Designing a nanobody against an IS402-like domain protein

The target was the insertion element IS402-like domain-containing protein from the Terrabacteria group.

Target sequence: MPFRRCYPSDLTDEEWALLEPLIPAPKPGGRPAKVSRREIMNAILYVLKNGIPWRAMPHDLPHWSTVYHYFRQWQKEGVWEKAVQALVRRDRD

Starting nanobody: QVQLQESGGGLVQAGGSLRLSCAASGSVSSLDQMGWYRQAPGKQREFVAISVGGFTSYAGSVKGRFTISRDNAKNTVYLQMNSLEPEDTAVYYCNVRDPYDDYWGQGTQVTVSA

Predicted complex (target, then binder):
Amino acid sequence: MPFRRCYPSDLTDEEWALLEPLIPAPKPGGRPAKVSRREIMNAILYVLKNGIPWRAMPHDLPHWSTVYHYFRQWQKEGVWEKAVQALVRRDRD
Amino acid sequence: QVQLQESGGGLVQAGGSLRLSCAASGSVSSLDQMGWYRQAPGKQREFVAISVGGFTSYAGSVKGRFTISRDNAKNTVYLQMNSLEPEDTAVYYCNVRDPYDDYWGQGTQVTVSA
Repeated sequence: MPFRRCYPSDLTDEEWALLEPLIPAPKPGGRPAKVSRREIMNAILYVLKNGIPWRAMPHDLPHWSTVYHYFRQWQKEGVWEKAVQALVRRDRD
Repeated sequence: QVQLQESGGGLVQAGGSLRLSCAASGSVSSLDQMGWYRQAPGKQREFVAISVGGFTSYAGSVKGRFTISRDNAKNTVYLQMNSLEPEDTAVYYCNVRDPYDDYWGQGTQVTVSA
């Protein structure tokens, strides 16, 4: 029985298909990821589109510290910049 | 500590434009959220626009009319407000935050007359 609400900021399947190739896959042989890359991106978008503090993220989304860790990592690696460009381009259609 | 100073508010007729500026004194990272919020009389403070890590986002009520921009070298964020409506009348607050610190300016009044 999932208790995850649907938010207006959630990625659609079409949007995720655009983003997934841009986001690094989990490293082979490493510890299994507890949270999917799609859910991390959904949480980032929730924060940014609603203009809230990272710590104010709803508890049915991944913990804010995990989300913020990936946001910083993906920004440093240039992943976030590519993802933003892909999302902006789709909105302009 | 970060201190924020807004400027550029004032009185303008509907359909007009204003540009708000917010200068931060102190260290601001490109990963910090910098944004604009507003509070009209008798209402709760509401989100207007945010800039972080190259991403920008807008409240639906201002999308297409307002543009946020950021100059990381000057630790300054701007809000270009076009096609202003009386409903945009509010005190506009600059905000800089990360998960650990949350800083607000004193606000600048924007009044849009019919």

All structures and binding effects described here were computed, and none was measured.

The first candidate combined S57T in CDR2 with Y100T in CDR3 and was predicted to weaken binding greatly. In the starting nanobody, S57 only grazed target L48 and K49, and Y100 grazed target R55 and W64. The mutant could not be placed reliably on the target, so its contacts offered no explanation. The starting design remained the parent sequence.

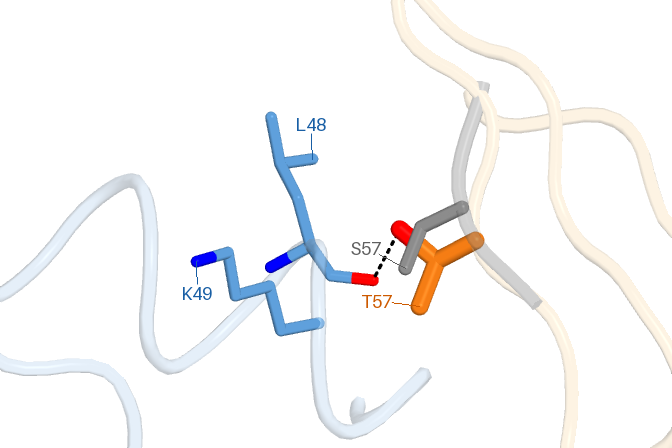
S57T near target L48 and K49, with the old side chain in gray, the new one in orange and target residues in blue. Only one of the repeated predictions is pictured each time, with dashes for its possible hydrogen bonds; the description keeps to bonds found in a majority of the models.

T56K, in CDR2, was predicted to leave binding about the same. Neither threonine nor lysine made a lasting contact with the target, which probably explained why a longer, charged side chain mattered so little. The mutation was not kept.

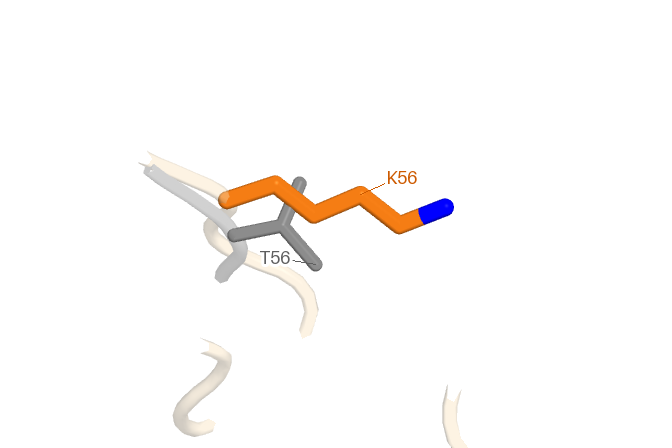
T56K, with no target residue near enough to be drawn.

Together, G53I in CDR2 and P99V in CDR3 were expected to hurt badly, and both were dropped. G53 had brushed target Q75 and W80, while I53 hydrogen-bonded to W80 through its backbone. P99 had rested against three target aromatics, W54, W64 and Y68. Valine kept the backbone hydrogen bond to target R55 but lost W54, and binder Q33 lost its bond to the backbone of target I52. Proline's compact ring may have fitted the aromatic patch better, although the two mutations were not separated.

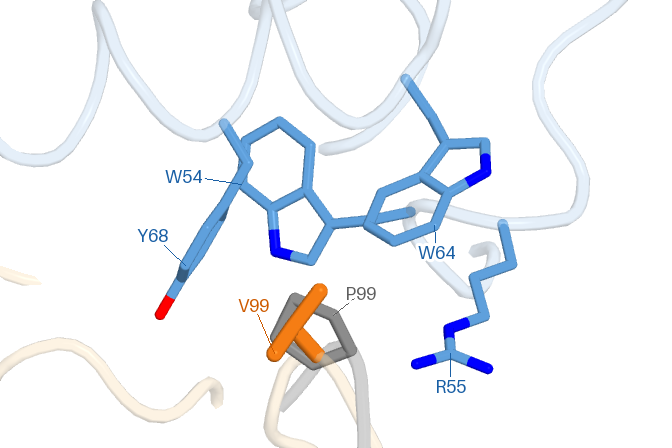
P99V among target W54, R55, W64 and Y68.

S57W alone was predicted to diminish binding sharply and was rejected. A small serine beside target L48 and K49 became a bulky indole, and no dependable binding arrangement emerged. Lack of room was a plausible cause.

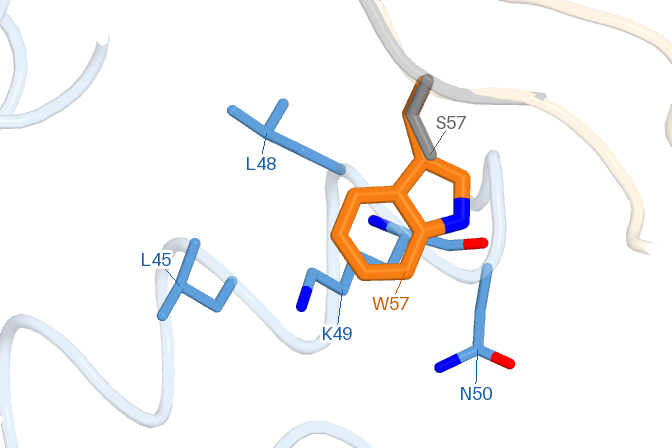
S57W, overlaid on the parent's pose, with target L45, L48, K49 and N50.

The CDR3 mutation R97L was expected neither to help nor to hurt. Arginine had lain against target P53 and hydrogen-bonded to the backbone of target G51, whereas leucine used its own backbone to bond to target W54. Binder Q33 lost its bond to target I52, but binder V52, S57 and Y100 gained contacts. These exchanges seemed to balance, and the parent sequence kept R97.

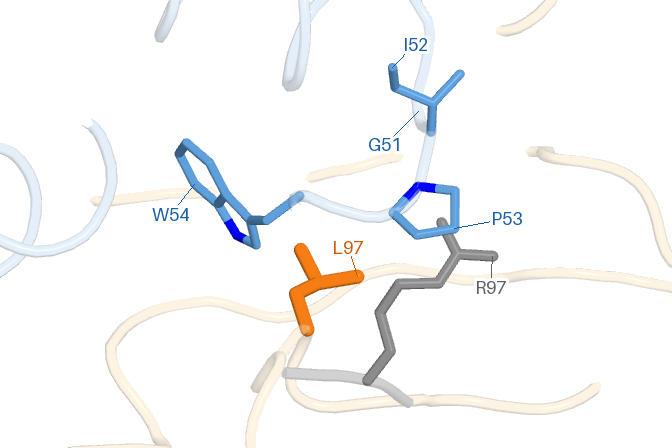
R97L beside target G51, I52, P53 and W54.

Pairing L31F in CDR1 with S57M was predicted to weaken binding severely. L31 had sat against target F71, R72 and Q75, but the mutant's placement was too uncertain to assign new contacts. Crowding at binder position 57 was again possible, though the phenylalanine could also have contributed. Neither mutation was retained.

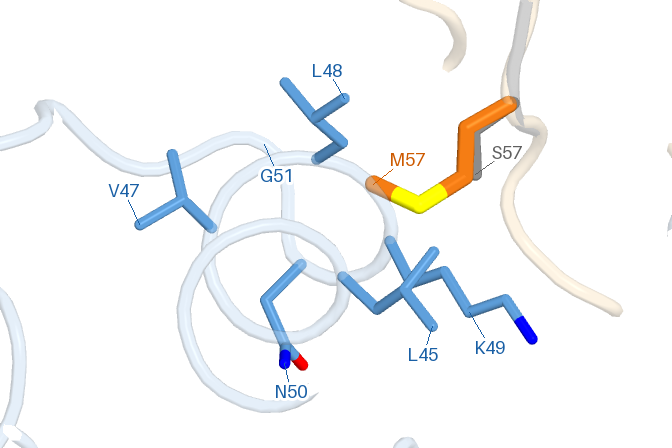
S57M, overlaid on the parent's pose, with target L45, V47, L48, K49, N50 and G51.

G54D, in CDR2, was predicted to strengthen binding. Glycine had only skimmed target V84, while aspartate reached target Q85 with a hydrogen bond, suggesting that this helix rewarded a polar partner. Elsewhere, binder D32 bonded to target Q75, binder Q33 switched its hydrogen bond from target I52 to W54, and binder F55 gained contact with target K49. Binder L31 lost its hold on target R72 and Q75. This candidate became the parent sequence.

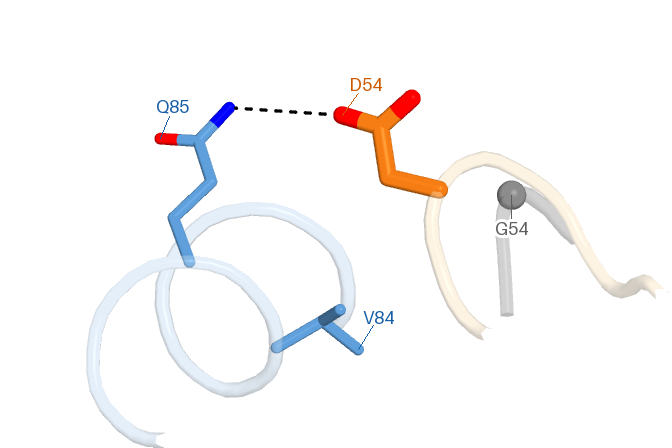
G54D next to target V84 and Q85.

With P99A, predicted binding was essentially unchanged. Alanine preserved proline's contacts with target W54, W64 and Y68, along with the backbone hydrogen bond to target R55. A small nonpolar side chain therefore seemed sufficient, even without the ring. The parent sequence kept proline.

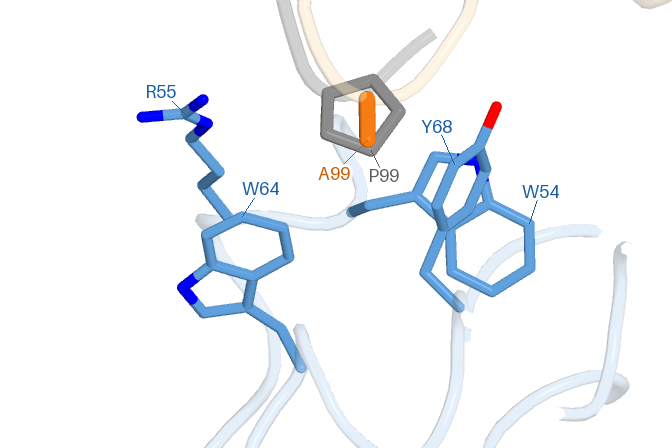
P99A among target W54, R55, W64 and Y68.

The combination of L31D and D54S was predicted to boost binding. L31 had no persistent contact in the parent, whereas D31 lay against target Q75 and bonded to it through its backbone, despite the nearby negative charge of target E81. S54 kept the hydrogen bond to target Q85 and added side-chain and backbone bonds to E81. Binder Q33 gained contact with target L48, while binder D32 lost its bond to Q75. A neutral hydroxyl plausibly suited E81 better than a carboxylate had, but neither mutation could be credited alone. Both entered the parent sequence.

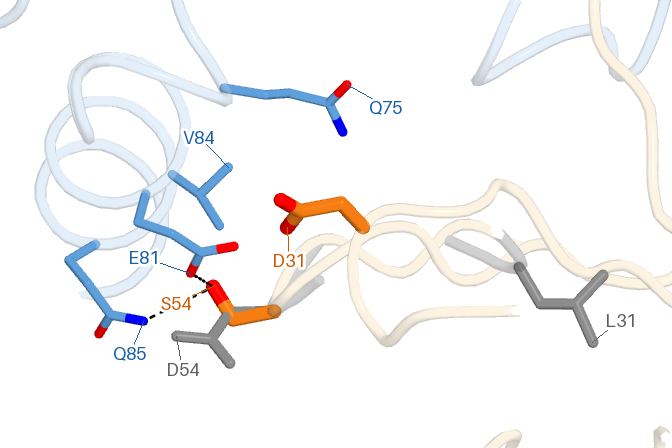
D54S and L31D with target Q75, E81, V84 and Q85.

D31N was expected to make little difference. Asparagine retained the contacts with target Q75, added a backbone hydrogen bond to target R72 and removed the like charge near target E81. That repulsion was apparently no major burden, and D31 stayed.

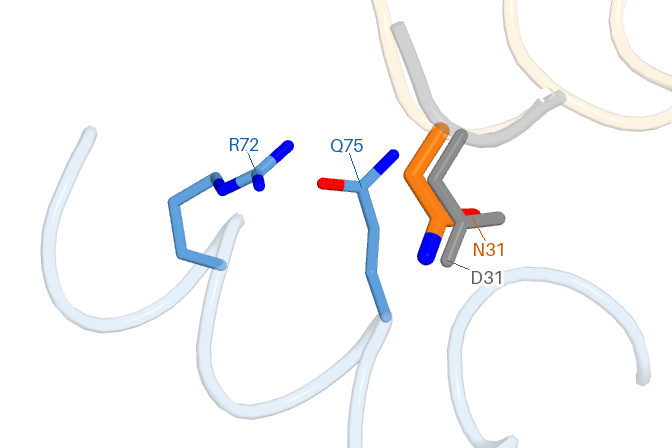
D31N beside target R72 and Q75.

S54W was predicted to diminish binding greatly. The tryptophan leaned on target W80 and E81 but gave up serine's hydrogen bonds to E81 and Q85. Binder Q33 also lost its contacts with target L48 and W54. Added surface, even with a new salt bridge from binder D31 to target R72, seemed a poor exchange, and serine was retained.

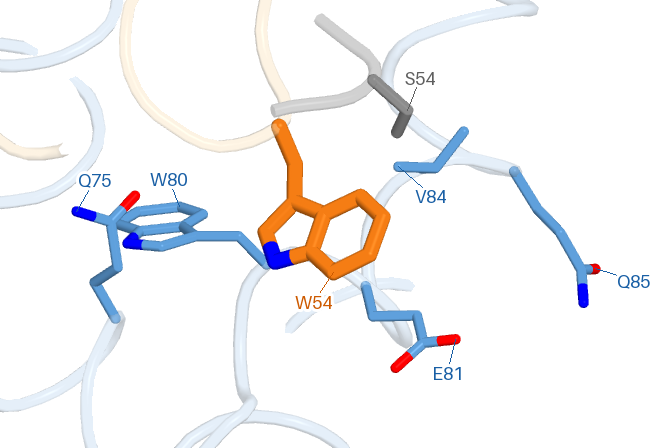
S54W with target Q75, W80, E81, V84 and Q85.

The CDR2 mutation F55I was expected to hurt substantially and was discarded. Phenylalanine had spanned a largely hydrophobic patch formed by target L45, L48, K49, W80 and V84. Isoleucine kept L48 and W80 and reached target F71, but lost the rest. The patch probably called for the breadth of an aromatic ring as well as hydrophobicity.

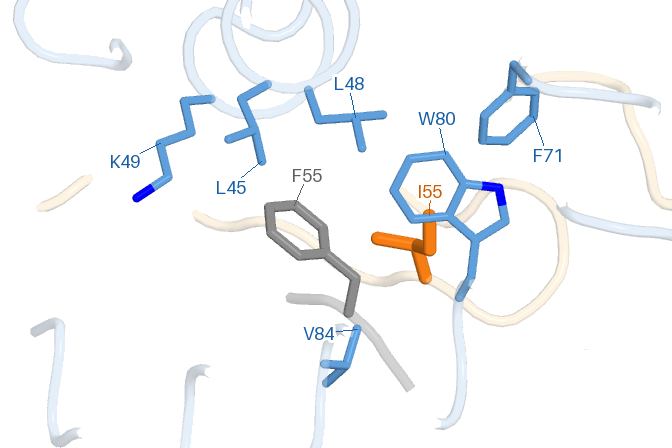
F55I among target L45, L48, K49, F71, W80 and V84.

A candidate carrying S57I and P99R was predicted to weaken binding sharply. S57 by now rested against target K49, whereas isoleucine only brushed target L48. The long, charged R99 retained just target Y68 from proline's contacts. The nanobody shifted, and its framework residue Y37 moved its hydrogen bond from the backbone of target G51 to that of L48. Either mutation could have driven the shift, and neither was kept.

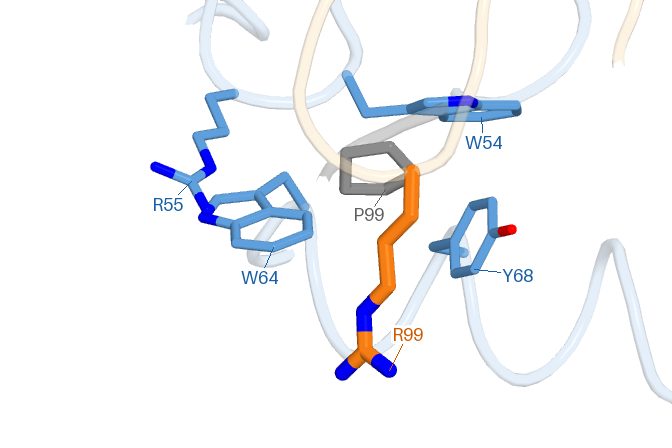
P99R with target W54, R55, W64 and Y68.

S57Y was expected to hurt severely and was set aside. Serine had fitted against target K49, but with tyrosine the model found no trustworthy placement. As with tryptophan, the likeliest reading was that a large ring did not fit.

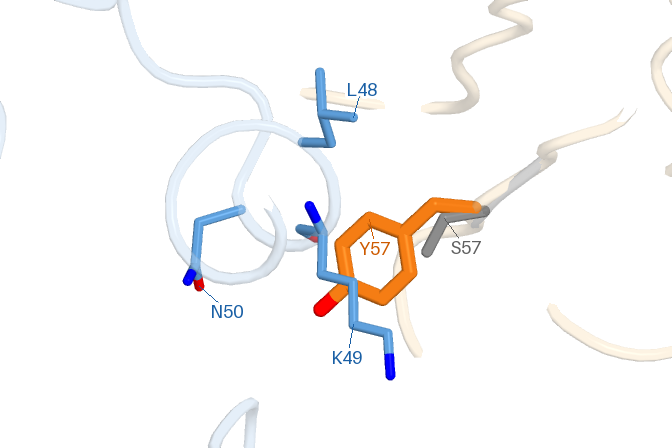
S57Y, overlaid on the parent's pose, with target L48, K49 and N50.

D31E, combined with I50R in CDR2, was predicted to diminish binding heavily. In the parent, D31 met target Q75 and I50 made a nonpolar contact with target L48. A charge against that leucine may have been costly, but the mutant complex was too uncertain to show the cause. Both mutations were rejected.

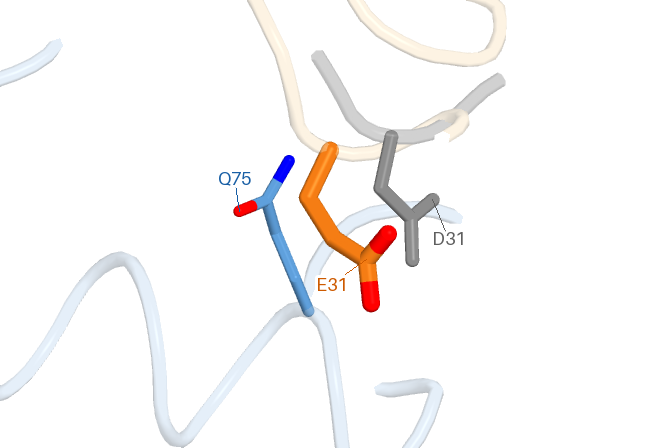
D31E, overlaid on the parent's pose, near target Q75.

Introducing S54Y with P99I was predicted to weaken binding greatly. Like tryptophan before it, tyrosine lay against target W80 and E81 without serine's hydrogen bonds. I99 still touched target W54, W64 and Y68 but lacked the backbone bond to target R55. Lost hydrogen bonding at either site could have been responsible, and the parent sequence stood.

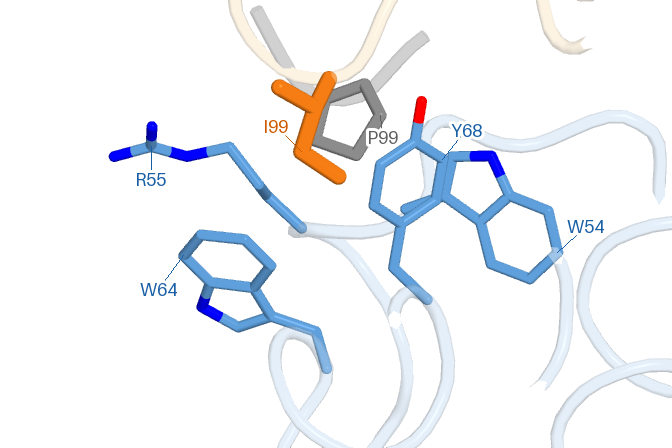
P99I among target W54, R55, W64 and Y68.

The CDR3 pair R97F and P99V was expected to hurt badly and was not adopted. F97 kept arginine's contact with target P53 and added target I52, but valine again lost target W54. Binder Q33 and I50 also lost touch with target L48. The repeated result cast suspicion on valine, although it was never tested alone.

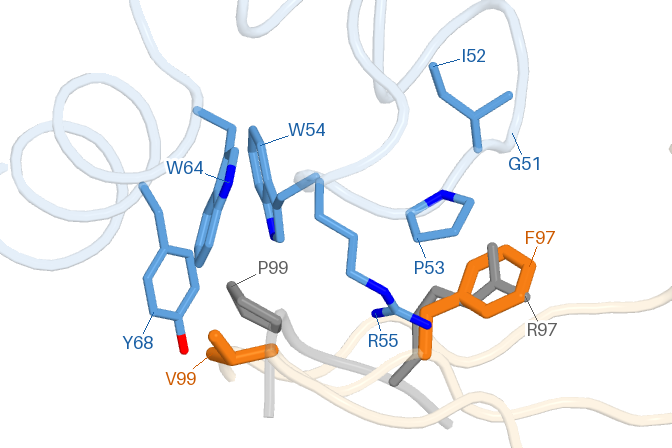
P99V and R97F with target G51, I52, P53, W54, R55, W64 and Y68.

The best design overall differed from the start by L31D and G54S, the latter reached by way of aspartate. Together these were predicted to strengthen binding greatly, and the interface was modelled with confidence.

Final nanobody: QVQLQESGGGLVQAGGSLRLSCAASGSVSSDDQMGWYRQAPGKQREFVAISVGSFTSYAGSVKGRFTISRDNAKNTVYLQMNSLEPEDTAVYYCNVRDPYDDYWGQGTQVTVSA

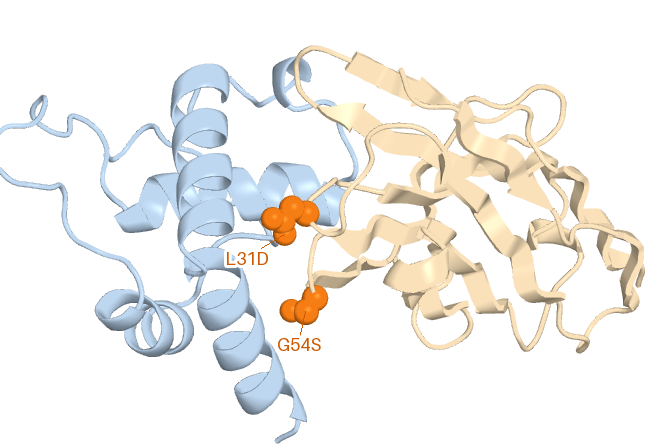
The final complex, with the target in pale blue, the binder in pale orange and the side chains from L31D and G54S as orange spheres.

The predictions favored a hydrophobic core in CDR2, with aromatic F55 spread across target L45, L48, K49, W80 and V84, supported by binder I50 and V52. Beside it, they favored a small polar residue at binder position 54, able to hydrogen-bond to target E81 and Q85. Aspartate or asparagine served at binder position 31, facing target Q75. In CDR3, proline or alanine at position 99 met target W54, W64 and Y68 while keeping the backbone bond to R55. Binder Q33 contacted target L48 and W54, and framework Y37 and F47 covered the region of target N50 and G51, though none of these was varied.

The predictions argued against large aromatics at binder positions 54 and 57 and against replacing F55 with isoleucine. Every candidate that replaced S57, or put valine, isoleucine or arginine at position 99, was expected to hurt greatly, although most carried a second mutation. Binder positions 56 and 97 tolerated lysine and leucine, respectively, with no predicted gain.